Engineer: The target is an ssDNA-binding transcriptional regulator from Neocallimastigaceae, possibly just one domain of it: MENKGKVGKVESNEDGSYTIQLDNKRRVQVSNFKNMTFVDIREFYKNSNNEYRPSKKGISLTMDAWKQLKESIVEIDHCIEELKTKN

The starting binder is a nanobody: QVQLVESGGGLVQAGDSLRLSCAASGRDDNYLLDGWFRQALGKEREFVAVIPRISGPTYYTDSVKGRFTISRDNAKNTVYLQMNSLKPEDTAVYYCARTSIVIGSYYRDPELYEYWGQGTQVTVSS

The predicted pose of the binder on its target:
């Protein structure tokens, strides 16, 4: 089974958190630490027990940081287009 | 780099109290959690308590709830573990740790902590 069929799909975890797979290696995790919500974006790896676990390569975003990133998406897209036109 | 140094361990009797300190020094980073872990002889390092950098709720492993309290003094850049009603089962090396990683229940997982102290021994005799 290819992992690409699951990319972008929200999966619910047993602990009530959510996973969105970005590619074969990278995932978004949306979870609570009691009354605080975090958006985590990072690489996952498979350990010696065939379990997928988070690596230290990534970032956890507070809700304030996530909101600022979300509000910046249009500007990020504009920057991407600017780089294409400089070719 | 952040350096973490634990102190306050020692030999005590069952029922006694101890207060552990974790002094942090060095370059400030974007950490989100401070935690205490412990490792008894021949056992894996296990989660004890966690406190977020920004004011918020604490978590404890079940065996220490009601007896241990994690706290922070931001002016001293120091995290504490107040340990009351100590039991022989609490005997371990206690480590403080810091992480910028917050994913669900993974605050219990020592592999996701980025900075560690050297540890301080707590021995509780019956």
């Amino acid at each position: 089974m290819e992992n690409k069929g699951k990319v972008g799909k929200v999966e619910s975890n047993e602990d009530g958190s959510y996973t969105i797979q970005l590619d074969n290696k990278r995932r978004v995790q949306v979870s609570n630490f009691k009354n605080m919500t975090f958006v985590d974006i990072r690489e996952f790896y498979k350990n010696s027990n065939n379990e997928y676990r988070p690596s230290k390569k990534g970032i956890s975003l507070t809700m304030d940081a996530w909101k600022q990133l979300k509000e910046s998406i249009v500007e990020i897209d504009h920057c991407i287009e600017e780089l294409k036109t400089k070719n | 780099q952040v350096q973490l140094v634990e102190s306050g361990g020692g030999l005590v009797q069952a029922g006694d109290s101890l207060r552990l300190s974790c002094a942090a020094s060095g370059r400030d980073d974007n950490y989100l959690l401070d935690g205490w872990f412990r490792q008894a002889l021949g056992k894996e390092r296990e989660f004890v308590a966690v406190i977020p950098r920004i004011s918020g709720p604490t978590y404890y492993t079940d065996s220490v709830k009601g007896r241990f309290t994690i706290s922070r003094d931001n002016a001293k850049n120091t995290v504490y573990l107040q340990m009351n009603s100590l039991k022989p089962e609490d005997t371990a090396v206690y480590y403080c740790a810091r992480t910028s990683i917050v994913i669900g229940s993974y605050y219990r997982d020592p592999e996701l902590y980025e900075y560690w102290g050297q540890g301080t021994q707590v021995t509780v005799s019956s």

Where do they meet?

Analyst: Mostly along the target's strands. Binder CDR1 and CDR2 gather around target Phe33, Lys34, Met36 and Phe38, while CDR3 also reaches target Asp40, Arg42, Arg53, Pro54 and Lys56. Numbering is sequential along each chain. Every structure and effect on binding here is computed, not measured.

Engineer: Which direction does affinity move with binder tyrosine 113 to aspartate?

Analyst: Sharply downward, in the prediction. Tyr113 in CDR3 hydrogen-bonds through its backbone to target Lys56. The aspartate candidate cannot be placed reliably, so contacts cannot explain the drop. The starting design stays.

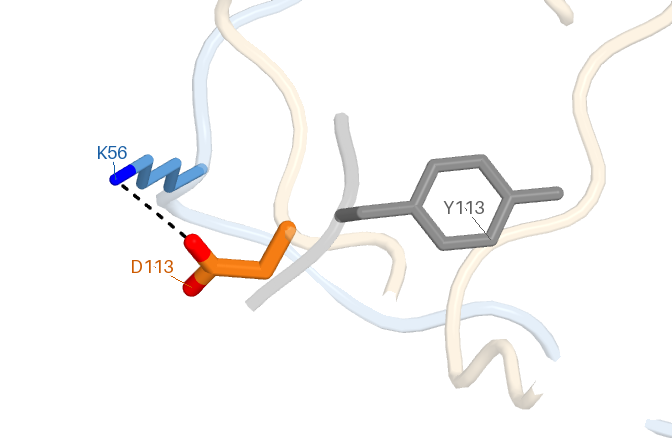
Binder tyrosine 113 to aspartate near target Lys56, with the old side chain gray, the new one orange and the target blue. Dashes in these pictures mark polar contacts in a single prediction; a bond that most other predictions lack is treated as absent in the text.

Engineer: Is tyrosine 106 to lysine, together with tyrosine 113 to aspartate, expected to keep, gain or lose binding?

Analyst: Likely to lose it. Binder position 106 trades packing on target Pro54 for backbone hydrogen bonds to target Asp15 and Arg53, while Asp113 finds no stable partner. The pose shifts, and binder Val50 and Pro52 leave target Phe33. The new contacts apparently fail to compensate, and neither edit is kept.

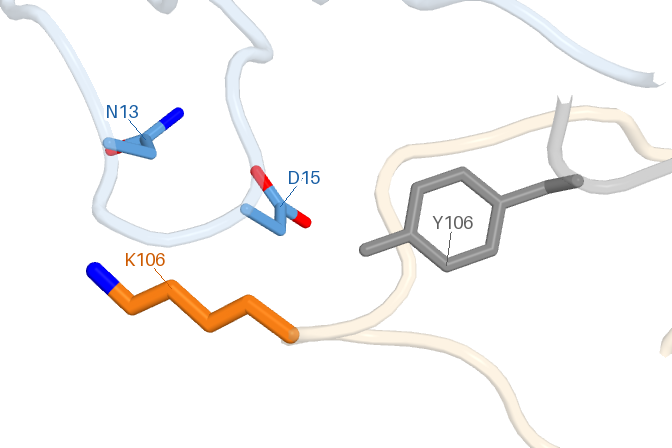
Tyrosine 106 to lysine near target Asn13 and Asp15, with the old binder laid onto the new pose.

Engineer: Is serine 55 to glycine with tyrosine 107 to tryptophan harmful or helpful?

Analyst: Helpful, by prediction, and this becomes the best design so far. Position 55 in CDR2 has no lasting target contact either way. Trp107 in CDR3 rests on target Phe33 as tyrosine did, perhaps covering it better with its larger ring, though the credit cannot be divided. Binder Ile103 gains target Phe44, while binder Val102 leaves Phe33 and binder Tyr113 loses its backbone bond.

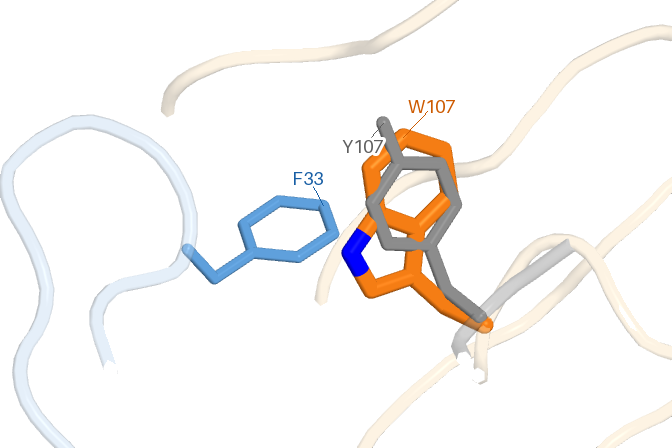
Tyrosine 107 to tryptophan beside target Phe33.

Engineer: Which direction does binding move with leucine 112 to phenylalanine?

Analyst: Downward, as modelled, so leucine stays. Both side chains lie against target Pro54, but binder Ile101 now loses target Arg42 and Lys56. The bulkier ring may displace that part of CDR3, at a cost that new backbone bonds elsewhere do not repay.

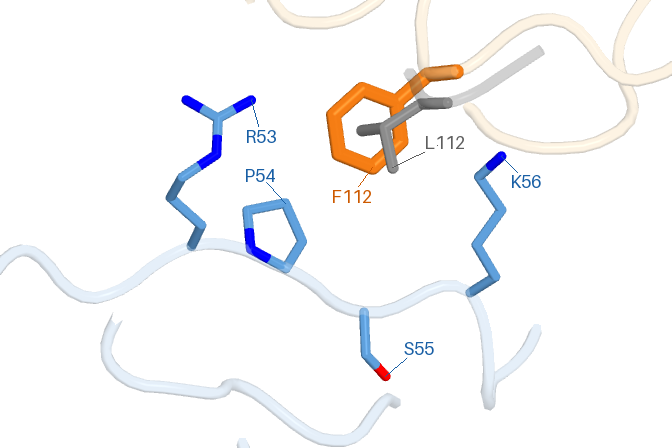
Leucine 112 to phenylalanine beside target Arg53, Pro54, Ser55 and Lys56.

Engineer: Where does affinity go with leucine 32 to threonine?

Analyst: Predicted affinity falls, and the edit is dropped. Thr32 in CDR1 still meets target Phe38 and adds target Ser60, but a small polar side chain probably covers an aromatic ring less well than leucine. Binder Tyr59 also loses its hydrogen bond to the backbone of target Lys34.

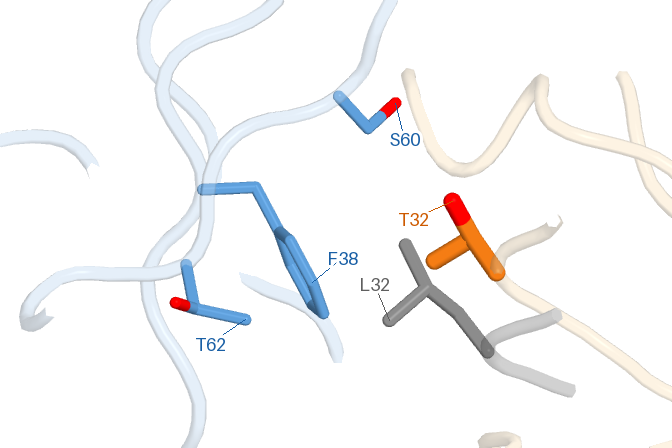
Leucine 32 to threonine near target Phe38, Ser60 and Thr62.

Engineer: Should isoleucine 103 to valine with leucine 112 to threonine keep, gain or lose binding?

Analyst: It is expected to lose binding, so neither carries forward. The shorter Val103 gives up target Arg42 but retains its other neighbours, and Thr112 no longer holds target Pro54. Reduced hydrophobic coverage by CDR3 is a plausible cause, though either edit could be responsible.

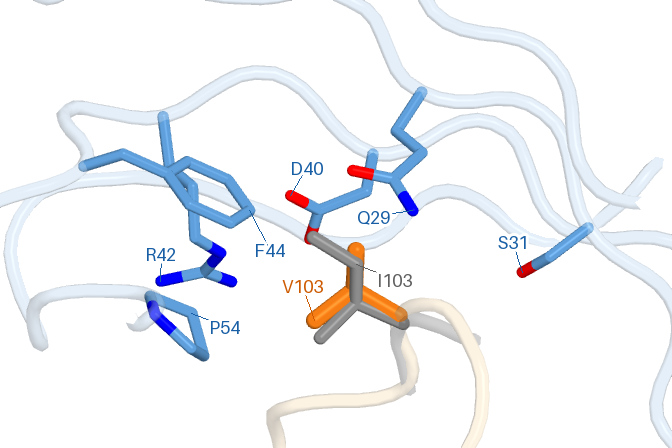
Isoleucine 103 to valine among target Gln29, Asp40, Arg42, Phe44 and Pro54.

Engineer: Does serine 100 to histidine with tryptophan 107 to methionine help or harm?

Analyst: It harms predicted binding greatly, and both are discarded. Position 100 in CDR3 only grazes target Ser60 either way. Met107 still touches target Phe33, but offers a flexible chain in place of a broad ring. That may matter, as may fitting histidine into the loop; this candidate cannot separate them.

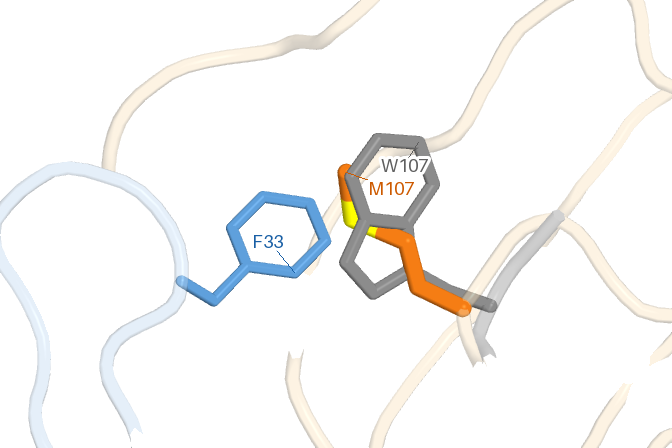
Tryptophan 107 to methionine beside target Phe33.

Engineer: Which way does binding move with proline 52 to alanine?

Analyst: Upward, in the prediction. Ala52 joins Gly55 and Trp107 in the best design so far. This CDR2 residue keeps target Phe33 and gives up target Met36, while binder Tyr113 regains its backbone bond to target Lys56. The local contacts do not explain the gain; removing proline's constraint may let the loop settle better.

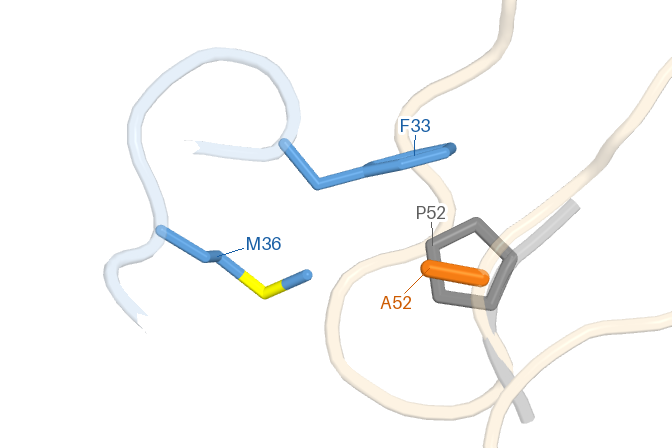
Proline 52 to alanine near target Phe33 and Met36.

Engineer: What happens to affinity with leucine 33 to glutamate plus tyrosine 59 to phenylalanine?

Analyst: Computed affinity drops steeply, so neither is kept. Binder Glu33 in CDR1 still lies against target Phe33, putting a charge where leucine offered a nonpolar surface. Phe59 in CDR2 preserves packing on target Phe33 and Lys34, but lacks the hydroxyl that bonded to the Lys34 backbone. Either change could be costly.

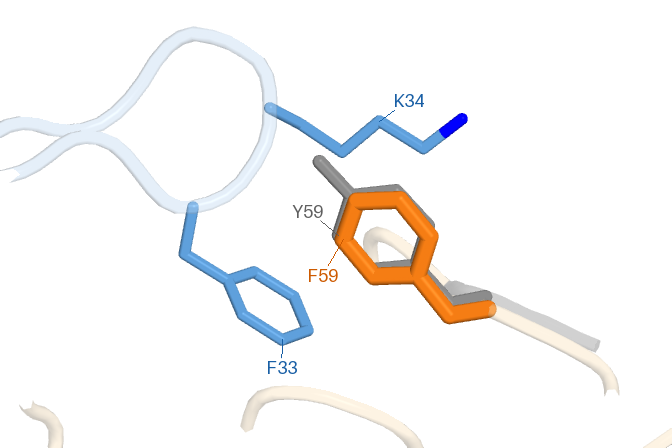
Tyrosine 59 to phenylalanine beside target Phe33 and Lys34.

Engineer: Would leucine 33 to arginine with isoleucine 101 to valine keep, gain or lose binding?

Analyst: It is predicted to lose a great deal, and is set aside. Binder Leu33 normally meets target Phe33, and Ile101 in CDR3 meets target Arg42 and Lys56. No dependable pose emerges for comparison. Both charges tried at binder position 33 accompany large losses, suggesting a nonpolar preference, but neither comes alone.

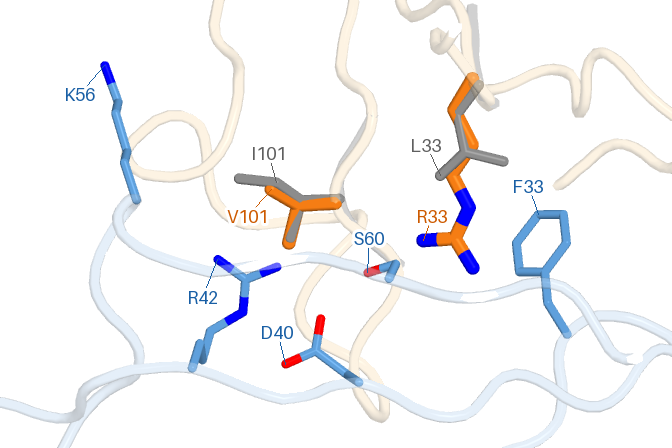
Isoleucine 101 to valine and leucine 33 to arginine, with target Phe33, Asp40, Arg42, Lys56 and Ser60.

Engineer: Is tyrosine 106 to aspartate harmful or helpful?

Analyst: Harmful, as modelled, so tyrosine remains. Its ring lies on target Pro54, whereas aspartate scarcely reaches that proline or target Arg53. Binder Glu111 also loses its salt bridge to Arg53. An extra negative charge near arginine seems a poor substitute for the ring's packing.

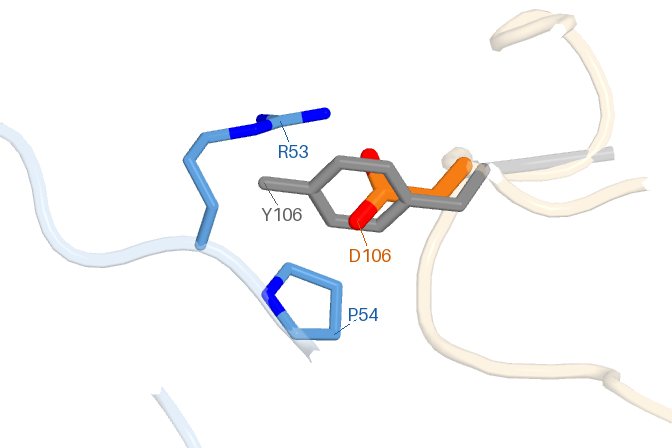
Tyrosine 106 to aspartate near target Arg53 and Pro54.

Engineer: Which direction does binding take with tyrosine 59 to arginine and tyrosine 113 to phenylalanine?

Analyst: Downward, by prediction, and both tyrosines stay. Arg59 still contacts target Phe33 and Lys34, but loses the bond to the lysine's backbone and brings positive charges together. Phe113 only brushes target Lys56, without the earlier backbone bond. Repulsion and lost bonds may both contribute.

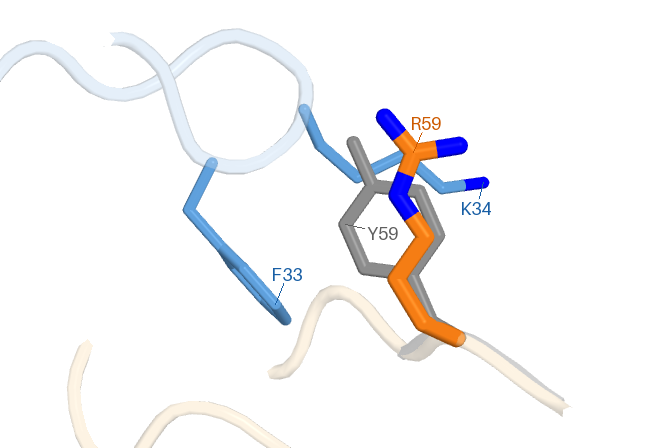
Tyrosine 59 to arginine beside target Phe33 and Lys34.

Engineer: How does affinity move with tryptophan 107 to valine?

Analyst: It is expected to fall, so tryptophan is retained. Valine still reaches target Phe33, but binder Tyr59 loses its hydrogen bond and binder Ile103 leaves target Phe44. This lone edit suggests that a broad aromatic side chain here helps seat the surrounding interface.

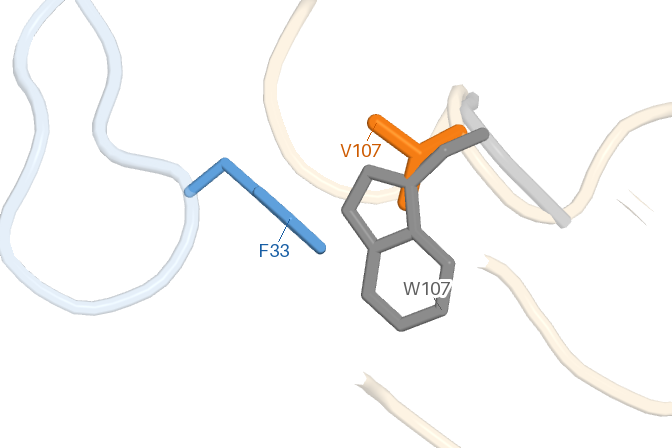
Tryptophan 107 to valine beside target Phe33.

Engineer: Is isoleucine 101 to aspartate expected to keep, gain or lose binding?

Analyst: Likely to lose it, so isoleucine stays. Aspartate forms a salt bridge with target Arg42, but sits near the like-charged target Asp40 and gives up packing on target Lys56. Binder Leu112 also leaves target Pro54. On this mixed-charge surface, repulsion and lost packing appear to outweigh the bridge.

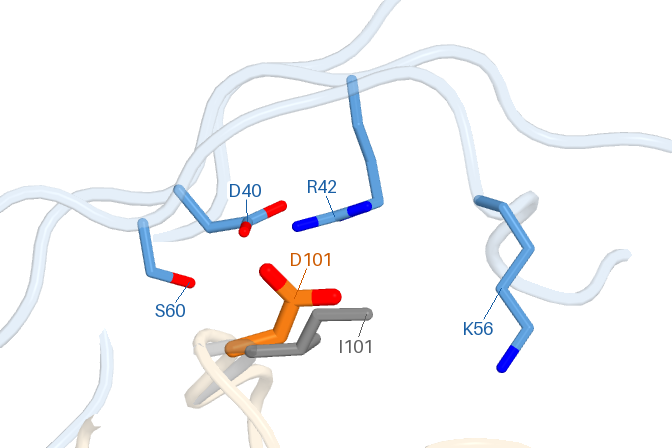
Isoleucine 101 to aspartate among target Asp40, Arg42, Lys56 and Ser60.

Engineer: Is isoleucine 54 to glutamate with proline 57 to serine harmful or helpful?

Analyst: Neither, apparently: predicted binding is about the same, and the best design so far stands. In CDR2, Glu54 only skims target Met36, where isoleucine packed. Ser57 also leaves Met36 but keeps target Phe33 and Lys34. As with binder Ala52, covering that methionine seems dispensable.

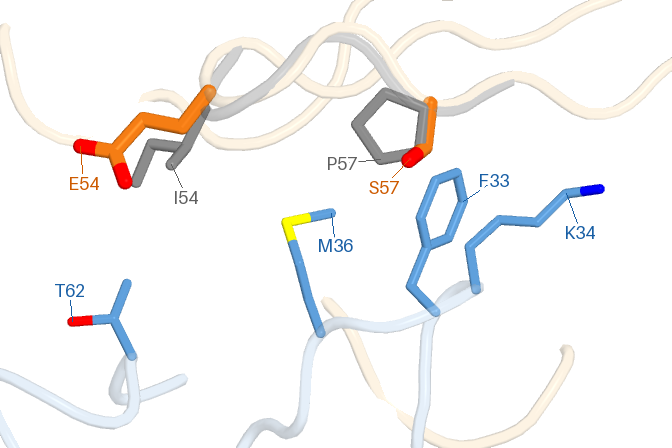
Proline 57 to serine and isoleucine 54 to glutamate near target Phe33, Lys34, Met36 and Thr62.

Engineer: Which way does binding go with isoleucine 101 to arginine plus glycine 104 to phenylalanine?

Analyst: Far downward, as computed, and neither is adopted. Arg101 keeps target Lys56 but places its charge beside target Arg42. Phe104 retains glycine's backbone bond to target Ser31 and adds packing on target Asn13, Ser17 and Gln29, yet binder Ser105 and Tyr113 lose their backbone bonds. Repulsion, crowding in CDR3 or both could be responsible.

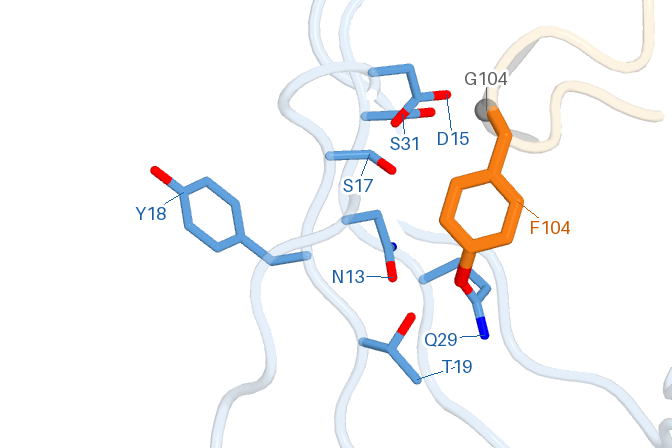
Glycine 104 to phenylalanine near target Asn13, Asp15, Ser17, Gln29 and Ser31.

Engineer: Which direction does affinity move with isoleucine 103 to threonine?

Analyst: Nowhere much, in the prediction, so isoleucine stays. Threonine loses target Gln29, Arg42 and Phe44 but remains against target Pro54 and Asp40, adding a hydrogen bond to the aspartate. That bond may offset the lost packing, an option the earlier valine side chain lacks.

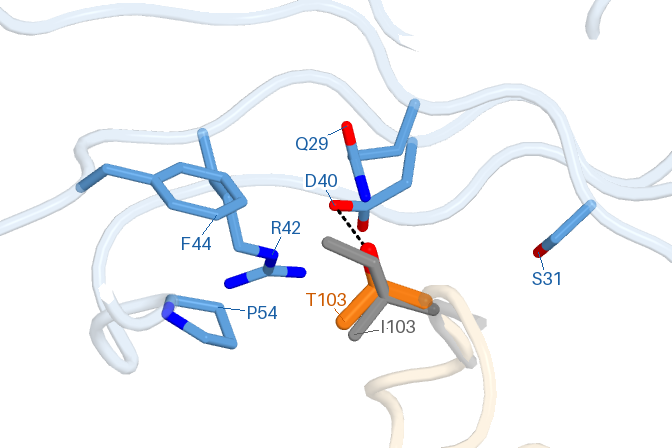
Isoleucine 103 to threonine among target Gln29, Asp40, Arg42, Phe44 and Pro54.

Engineer: Which design is best overall?

Analyst: The one carrying proline 52 to alanine, serine 55 to glycine and tyrosine 107 to tryptophan. Its predicted binding is far better than the start's, with a confidently modelled interface: QVQLVESGGGLVQAGDSLRLSCAASGRDDNYLLDGWFRQALGKEREFVAVIARIGGPTYYTDSVKGRFTISRDNAKNTVYLQMNSLKPEDTAVYYCARTSIVIGSYWRDPELYEYWGQGTQVTVSS

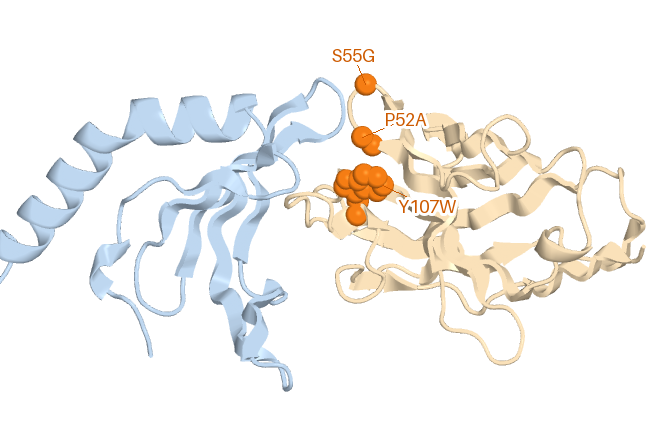
The final complex, with the target pale blue, the binder pale orange and side chains that differ from the start as orange spheres.

Engineer: What does this target want from a binder?

Analyst: The predictions favor nonpolar and aromatic cover around target Phe33 and Phe38: binder Leu32, Trp107 and a small Ala52. Paired edits also point, less firmly, to binder Leu33 and to Tyr59, whose hydroxyl reaches the backbone of target Lys34.

Along CDR3, they favor Ile101 against target Arg42 and Lys56, and binder Tyr106 and Leu112 against target Pro54. The best design also retains salt bridges from binder Asp109 and Glu111 to target Arg53, though no edit probes those residues. Binder position 103 accepts isoleucine or threonine, and positions 54 and 57 tolerate the polar pair tried.

They disfavor charge at binder positions 101 and 106, and probably 33 and 59, along with aspartate at 113, phenylalanine at 112 and loss of the ring at 107. A new salt bridge or extra contact here seldom makes up for disturbing the packing already in place.